The target is a bacterial phosphoribosyl-ATP pyrophosphatase.

Target sequence: MKCGISAAMFEQVYEVIRERKQSSPEKSYVASLMTKGTDAILKKIGEESAEVIIAAKNKNRDEQIHEITDLCFHMLVLMVDQGLTPEDISREFEKRFGQSGLEEKAQRQ

Starting binder: SDEDDNEVLNMSEEELEQLFEILKNLIETQIRAAESFGNKKLAKAFIEIGLRQLRRIERNSKSPKLRKEIREYRRELRERMKALQ

Backbone model:
């Protein structure tokens, strides 16, 4: 497994989460979250979303990076929990990349 | 985290008011989503998170009007949490 610059890092973190899911809950944060269930993951996503908003308004670069990273991490935990893959997300972006987001919304109206 | 209760936010009063409106909208969306699935436990969790974040704004605001609006909304949230049991 080789570390890439962008998409590959996203995939690498996903695979690390998958591996830690199989650890004992006492030894792994990810395993602990998975054992508590989907609602525990959703709670973290909600909390980190609020922290991202506050960090952005607070104009603190390091805080923003920290909170955005935490949000992304917990979204990946949810994906592992739900059986969604980075490839599923990439395919969705590819559908949208061939069309403007604004153009697509205009067509729906 | 819980230790963020004493965090000093470097925002103007206008920015704090804007943040309050954004967070209020987020909190309401989170609660409605949880309630639409009958998930009272998750709705309570979102209220608890919201109460903490709103207190941070309240403590950093010097505007009596904004502080009052935040306190009123926090009171409404606490009453909703009691109703969820």
């Amino acid at each position: 497994m080789k570390c890439g610059i962008s998409a590959a890092m996203f995939e690498q973190v996903y695979e690390v989460i998958r591996e830690r899911k199989q650890s004992s809950p006492e030894k792994s944060y990810v395993a602990s979250l998975m054992t508590k269930g989907t609602d525990a993951i959703l709670k973290k996503i909600g909390e980190e979303s609020a922290e991202v908003i506050i960090a952005a308004k607070n104009k603190n670069r390091d805080e923003q990076i920290h909170e955005i990273t935490d949000l992304c991490f917990h979204m990946l935990v949810l994906m592992v929990d739900q059986g969604l893959t980075p490839e599923d997300i990439s395919r969705e972006f590819e559908k949208r990349f061939g069309q403007s987001g604004l153009e697509e919304k205009a067509q729906r109206q | 985290s819980d230790e963020d209760d004493n965090e000093v936010l470097n925002m103007s009063e206008e920015e704090l008011e804007q943040l309050f409106e954004i967070l209020k909208n987020l909190i309401e969306t989170q609660i409605r989503a949880a309630e639409s699935f009958g998930n009272k436990k998750l709705a309570k969790a979102f209220i608890e998170i919201g109460l903490r974040q709103l207190r941070r704004i309240e403590r950093n605001s010097k505007s009596p009007k904004l502080r009052k609006e935040i306190r009123e909304y926090r009171r409404e949230l606490r009453e909703r949490m009691k109703a969820l049991q």

Every structure and effect on binding described here is a computed prediction, not a measurement.

## Variant 1: M11F

Does M11F leave the binder's predicted affinity intact?

Result: No, it drops. The binder's loop residue Met11 rests against target Lys57 and Asn58. A rigid ring may fit there less well than flexible methionine, but the variant has no reliable pose to confirm this. The starting design remains the current lead.

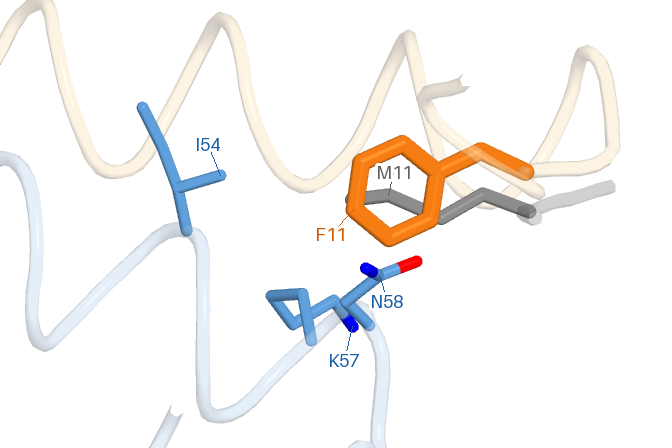
M11F beside target Ile54, Lys57 and Asn58, with the old side chain gray, the new one orange and target residues blue. Each close-up shows one of several predicted models, with close polar atoms joined by dashes; the text goes by what most predictions agree on, which may be fewer bonds.

## Variant 2: F46E

Weaker or stronger: the binder with F46E?

Result: Weaker, by prediction. Phe46, in binder helix 3, lies against target Leu42. Glutamate's placement is uncertain, but a charge is probably a poor partner for that hydrophobic side chain. Phe46 stays.

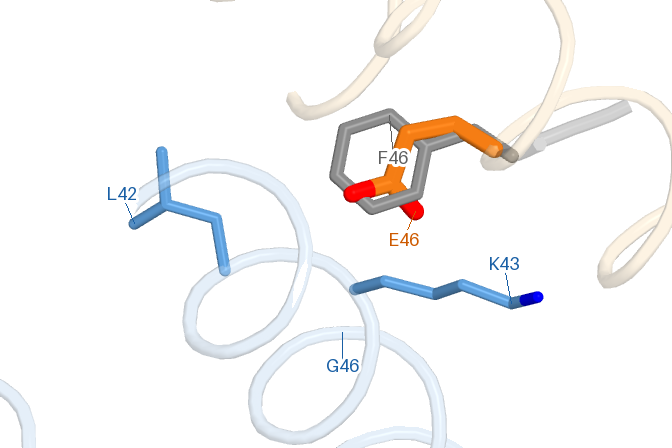
F46E with target Leu42, Lys43 and Gly46.

## Variant 3: L26F

Judge the L26F variant: does predicted binding drop?

Result: No, it holds about steady. Leu26, in binder helix 2, touches target Ala50. Phenylalanine is also hydrophobic, which may be enough, though its contacts cannot be established. The mutation is not kept.

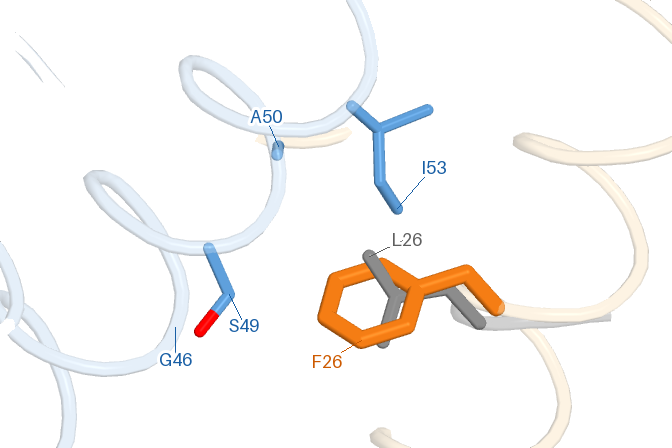
L26F with target Gly46, Ser49, Ala50 and Ile53.

## Variant 4: E15D

Can I make E15D without expecting to lose binding?

Result: Yes, binding is predicted to stay much the same. Glu15, in binder helix 2, forms a salt bridge with target Lys59. Aspartate keeps the charge on a shorter side chain, but the pose is too uncertain to show whether the bridge survives. The current lead keeps Glu15.

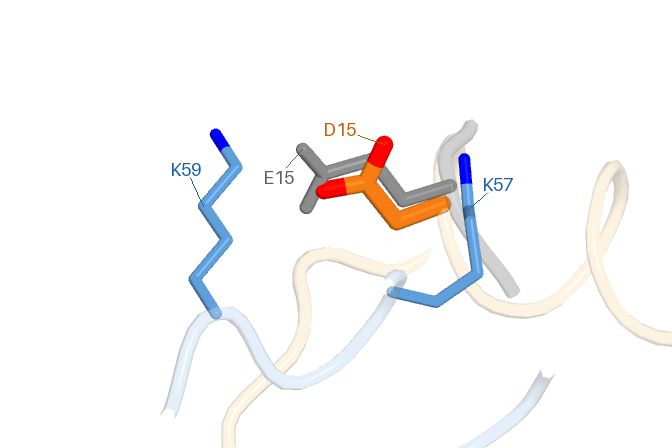
E15D with target Lys57 and Lys59.

## Variant 5: F46D

True or false: relative to the current lead, F46D would favor binding.

Result: False; it is predicted to disfavor binding and is discarded. No dependable pose emerges, but both acids fare worse than the binder's Phe46, suggesting that a nonpolar side chain better suits target Leu42.

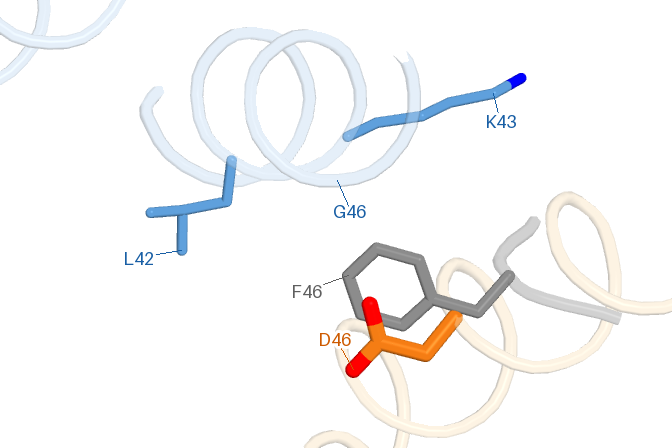
F46D with target Leu42, Lys43 and Gly46.

## Variant 6: M11Q/Q18R

Does M11Q/Q18R preserve the binder's affinity?

Result: No, computed affinity falls. In the current lead, Met11 contacts target Lys57 and Asn58, while Gln18 in helix 2 hydrogen-bonds to that same lysine. The new contacts are unresolved. Glutamine may pack less well than methionine, or arginine may repel the lysine; this pair cannot separate the two. Neither is kept.

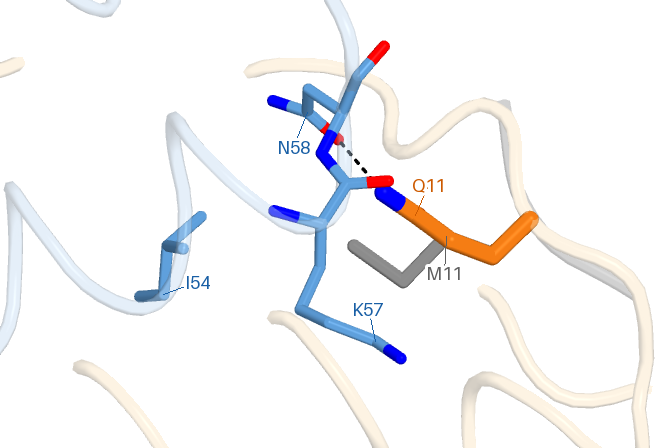
M11Q with target Ile54, Lys57 and Asn58.

## Variant 7: N39R/L42F

Is the binder weaker or stronger with N39R/L42F?

Result: Weaker, as modelled. The binder's loop residue Asn39 hydrogen-bonds to target Asp39, and its Leu42, in helix 3, meets the target's own Leu42. Arginine could in principle pair with the aspartate, but both mutations add bulk that may not fit. Without a trustworthy pose, the cause stays open. Both are dropped.

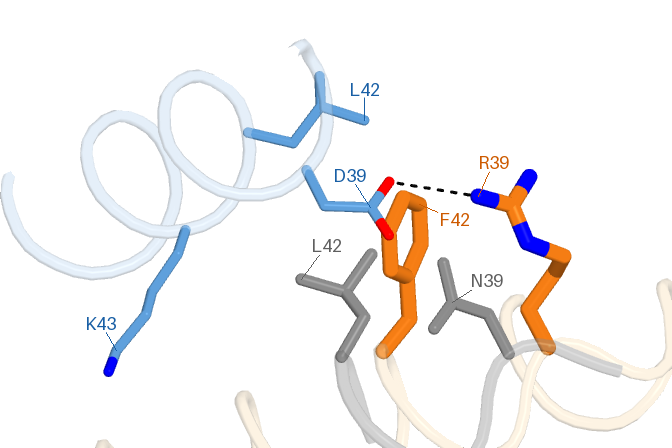
N39R/L42F with target Asp39, Leu42 and Lys43.

## Variant 8: L9W

Judge the L9W variant: does binding to the target drop?

Result: No, predicted binding climbs. Leu9, in a binder loop, only grazes target Ile54 and Asn58, whereas Trp9 settles against Ile54, probably because its broad ring reaches further.

Elsewhere, binder Asn10 gains a backbone hydrogen bond to target Lys59, and binder Glu7 no longer sits near the like-charged target Glu63. Binder Arg56 loses its packing against target Ile54. This variant becomes the current lead.

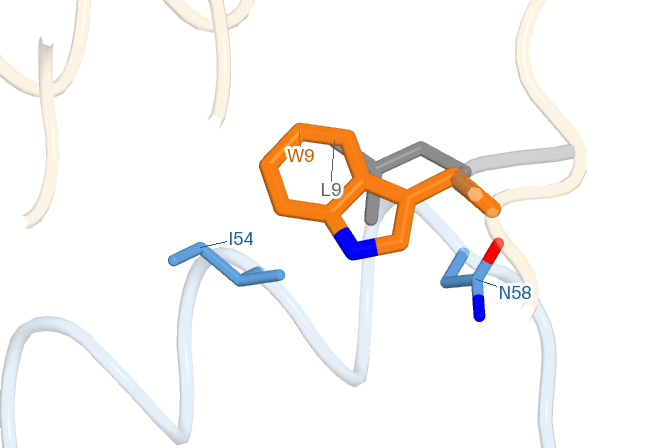
L9W with target Ile54 and Asn58.

## Variant 9: Q18E

Can I order Q18E without expecting weaker binding?

Result: Yes, binding is predicted to improve. Binder Gln18's hydrogen bond to target Lys57 becomes a salt bridge from Glu18. The likely benefit is a complementary charge with almost no change in shape. Binder Gln30 also regains a hydrogen bond to the backbone of target Gly46. Q18E joins L9W in the current lead.

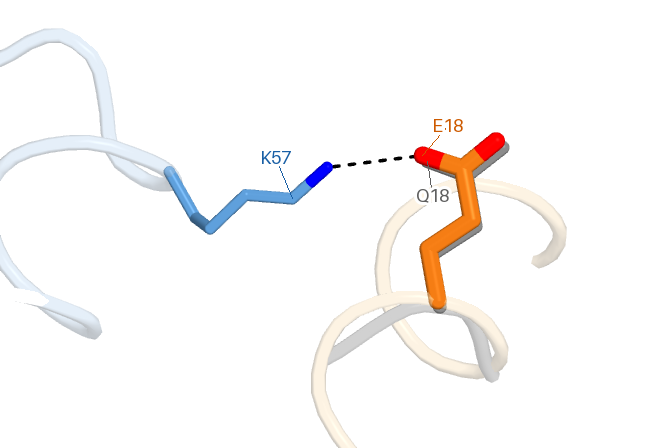
Q18E with target Lys57.

## Variant 10: L19Y

True or false: adding L19Y to the current lead would favor binding.

Result: False; predicted binding is far worse. Leu19, in binder helix 2, nestles against target Ile54 and Lys57. Tyrosine cannot be placed with confidence, but its larger ring and polar hydroxyl plausibly disrupt a close fit. Leu19 stays.

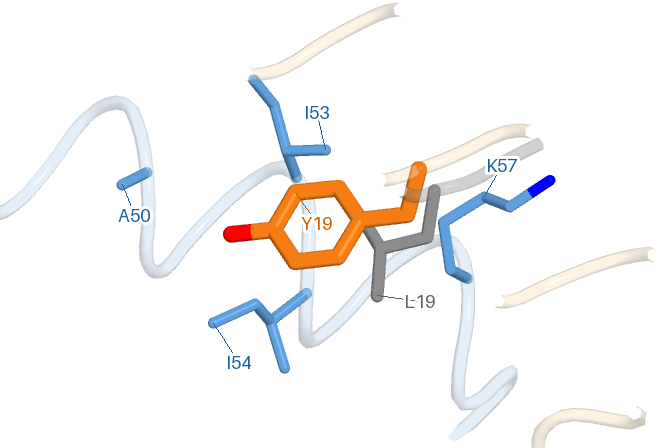
L19Y with target Ala50, Ile53, Ile54 and Lys57.

## Variant 11: A45S/Q53V

Does A45S/Q53V leave affinity unchanged?

Result: No, predicted affinity increases. Both mutations lie in binder helix 3. Ser45 leans on target Lys43, just as alanine does. Gln53 packs against target Ala50 and Ile54 and hydrogen-bonds to Glu51, while Val53 merely brushes the first two.

These contacts do not explain the gain, and neither mutation can be credited alone. Both enter the current lead.

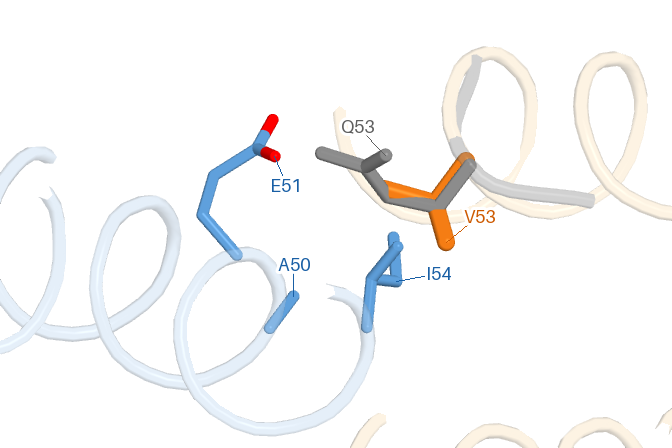
Q53V with target Ala50, Glu51 and Ile54.

## Variant 12: E3A

Weaker or stronger: the binder carrying E3A?

Result: Neither; computed binding is about the same. Position 3, in binder helix 1, makes no lasting target contact as glutamate or alanine, which probably explains the tolerance. The current lead is unchanged.

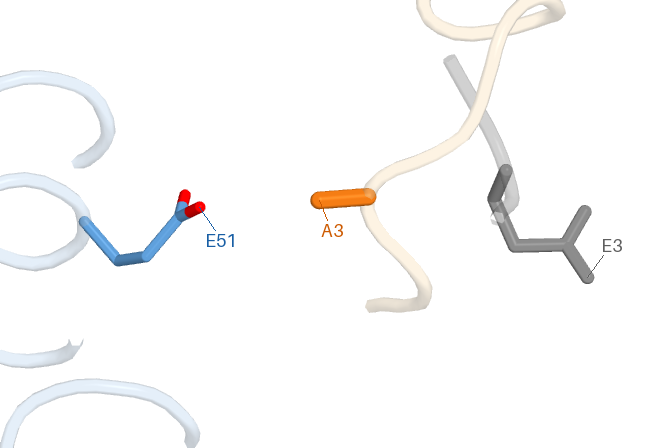
E3A with target Glu51, the old binder overlaid on the new pose.

## Variant 13: W9L

Judge the W9L variant: does predicted binding drop?

Result: Yes, it drops. Binder Trp9 now packs against target Ile54 and Asn58, which leucine scarcely reaches. Binder Asn10 also loses its backbone hydrogen bond to target Lys59, and new packing of binder Val53 against target Ile54 apparently does not compensate. The reversal suggests that tryptophan both supplies contact and positions the loop. Trp9 stays.

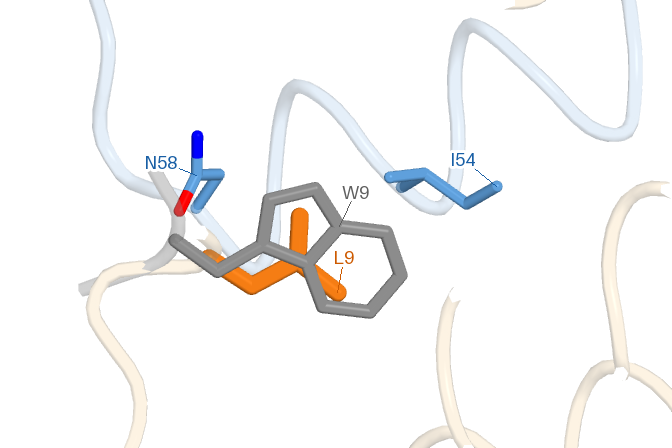
W9L with target Ile54 and Asn58.

## Variant 14: E15Q/E18Q/I49V

Can I introduce E15Q/E18Q/I49V and expect to keep binding?

Result: No, predicted binding falls sharply. Binder Glu15 and Glu18 lose their salt bridges to target Lys59 and Lys57, respectively, and both glutamines only skim Lys57. Binder Asn10's backbone hydrogen bond to target Lys59 also disappears.

In binder helix 3, Val49 keeps isoleucine's contacts with target Lys43 and Glu47. The lost charges are therefore the likelier cause, though this variant does not isolate them. None of the three is kept.

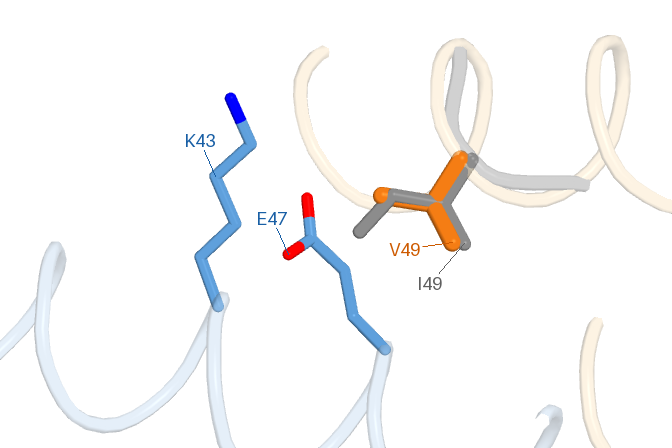
I49V with target Lys43 and Glu47.

## Variant 15: D2E

True or false: compared with the current lead, D2E would favor binding.

Result: False; modelled binding is essentially unaffected. This mutation in binder helix 1 conserves the charge, and neither side chain steadily engages the target. Asp2 is retained.

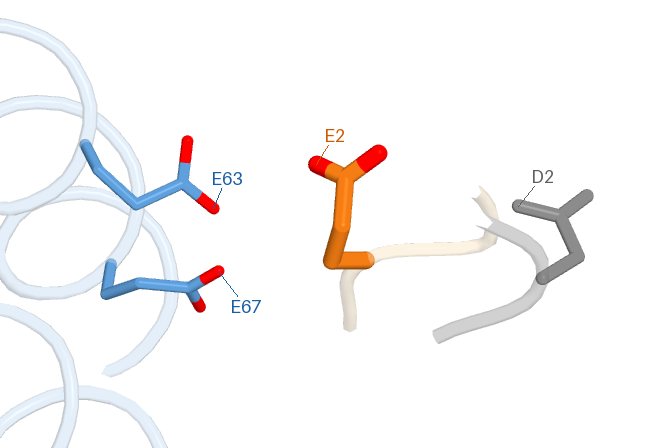
D2E with target Glu63 and Glu67, the old binder overlaid on the new pose.

## Variant 16: D4K/E7Q/E21D

Does D4K/E7Q/E21D leave the binder's affinity as it is?

Result: No, predicted affinity rises. In binder helix 1, Asp4 has no stable target contact, whereas Lys4 lies along target Glu51 and forms salt bridges with Glu51 and Glu67. In the following loop, binder Glu7 sits near the like-charged target Glu63, while Gln7 hydrogen-bonds to it. Binder position 21, in helix 2, has no steady contact before or after.

A better match to this acidic patch probably explains the gain, although no mutation is tested alone. All three are kept.

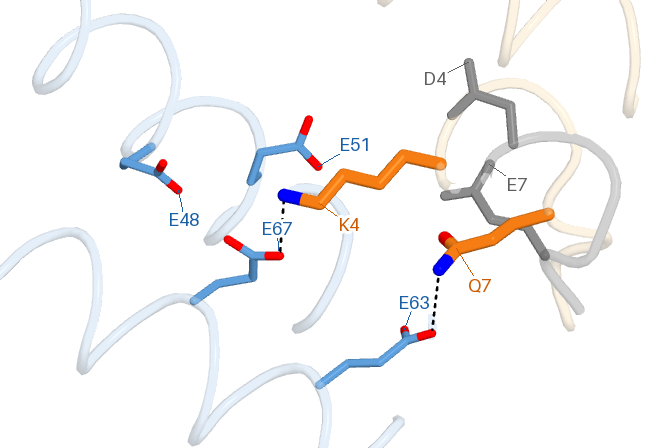
D4K/E7Q with target Glu48, Glu51, Glu63 and Glu67.

## What this target wants

The best design carries D4K/E7Q/L9W/Q18E/E21D/A45S/Q53V. It is predicted to bind far better than the start, with a confidently modelled interface.

Final binder: SDEKDNQVWNMSEEELEELFDILKNLIETQIRAAESFGNKKLAKSFIEIGLRVLRRIERNSKSPKLRKEIREYRRELRERMKALQ

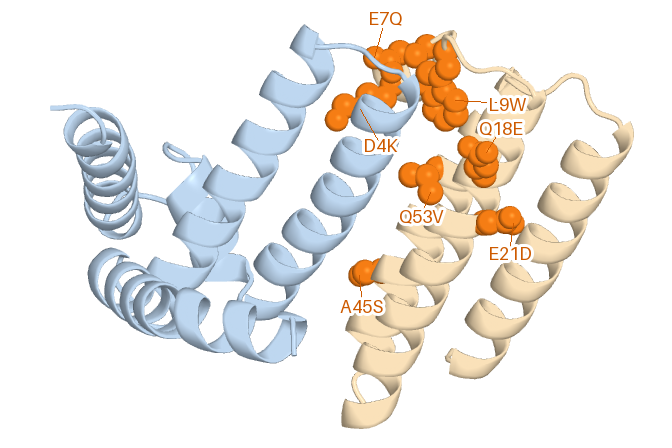
The final complex, with the target pale blue, the binder pale orange and side chains that differ from the start as orange spheres.

The predictions favor hydrophobic packing around target Ala50, Ile53 and Ile54, supplied by binder Leu19, Ile22, Leu23, Leu26 and Val53. In the binder's loop, large Trp9 and flexible Met11 extend that packing toward target Lys57 and Asn58.

Around this core, they favor complementary charges: acids at binder positions 15 and 18 facing target Lys59 and Lys57, and, tested together, Lys4 and neutral Gln7 facing target Glu51, Glu67 and Glu63. Binder Arg52 and Arg56 pair with target Glu47 and Glu51, though no variant tests them.

The predictions argue against tyrosine at binder position 19, phenylalanine at 11, leucine at 9 and acids at 46, even though Phe46 is not among the final contacts. They also disfavor the combinations M11Q/Q18R, N39R/L42F and especially E15Q/E18Q/I49V, which removes both acids facing target Lys57 and Lys59.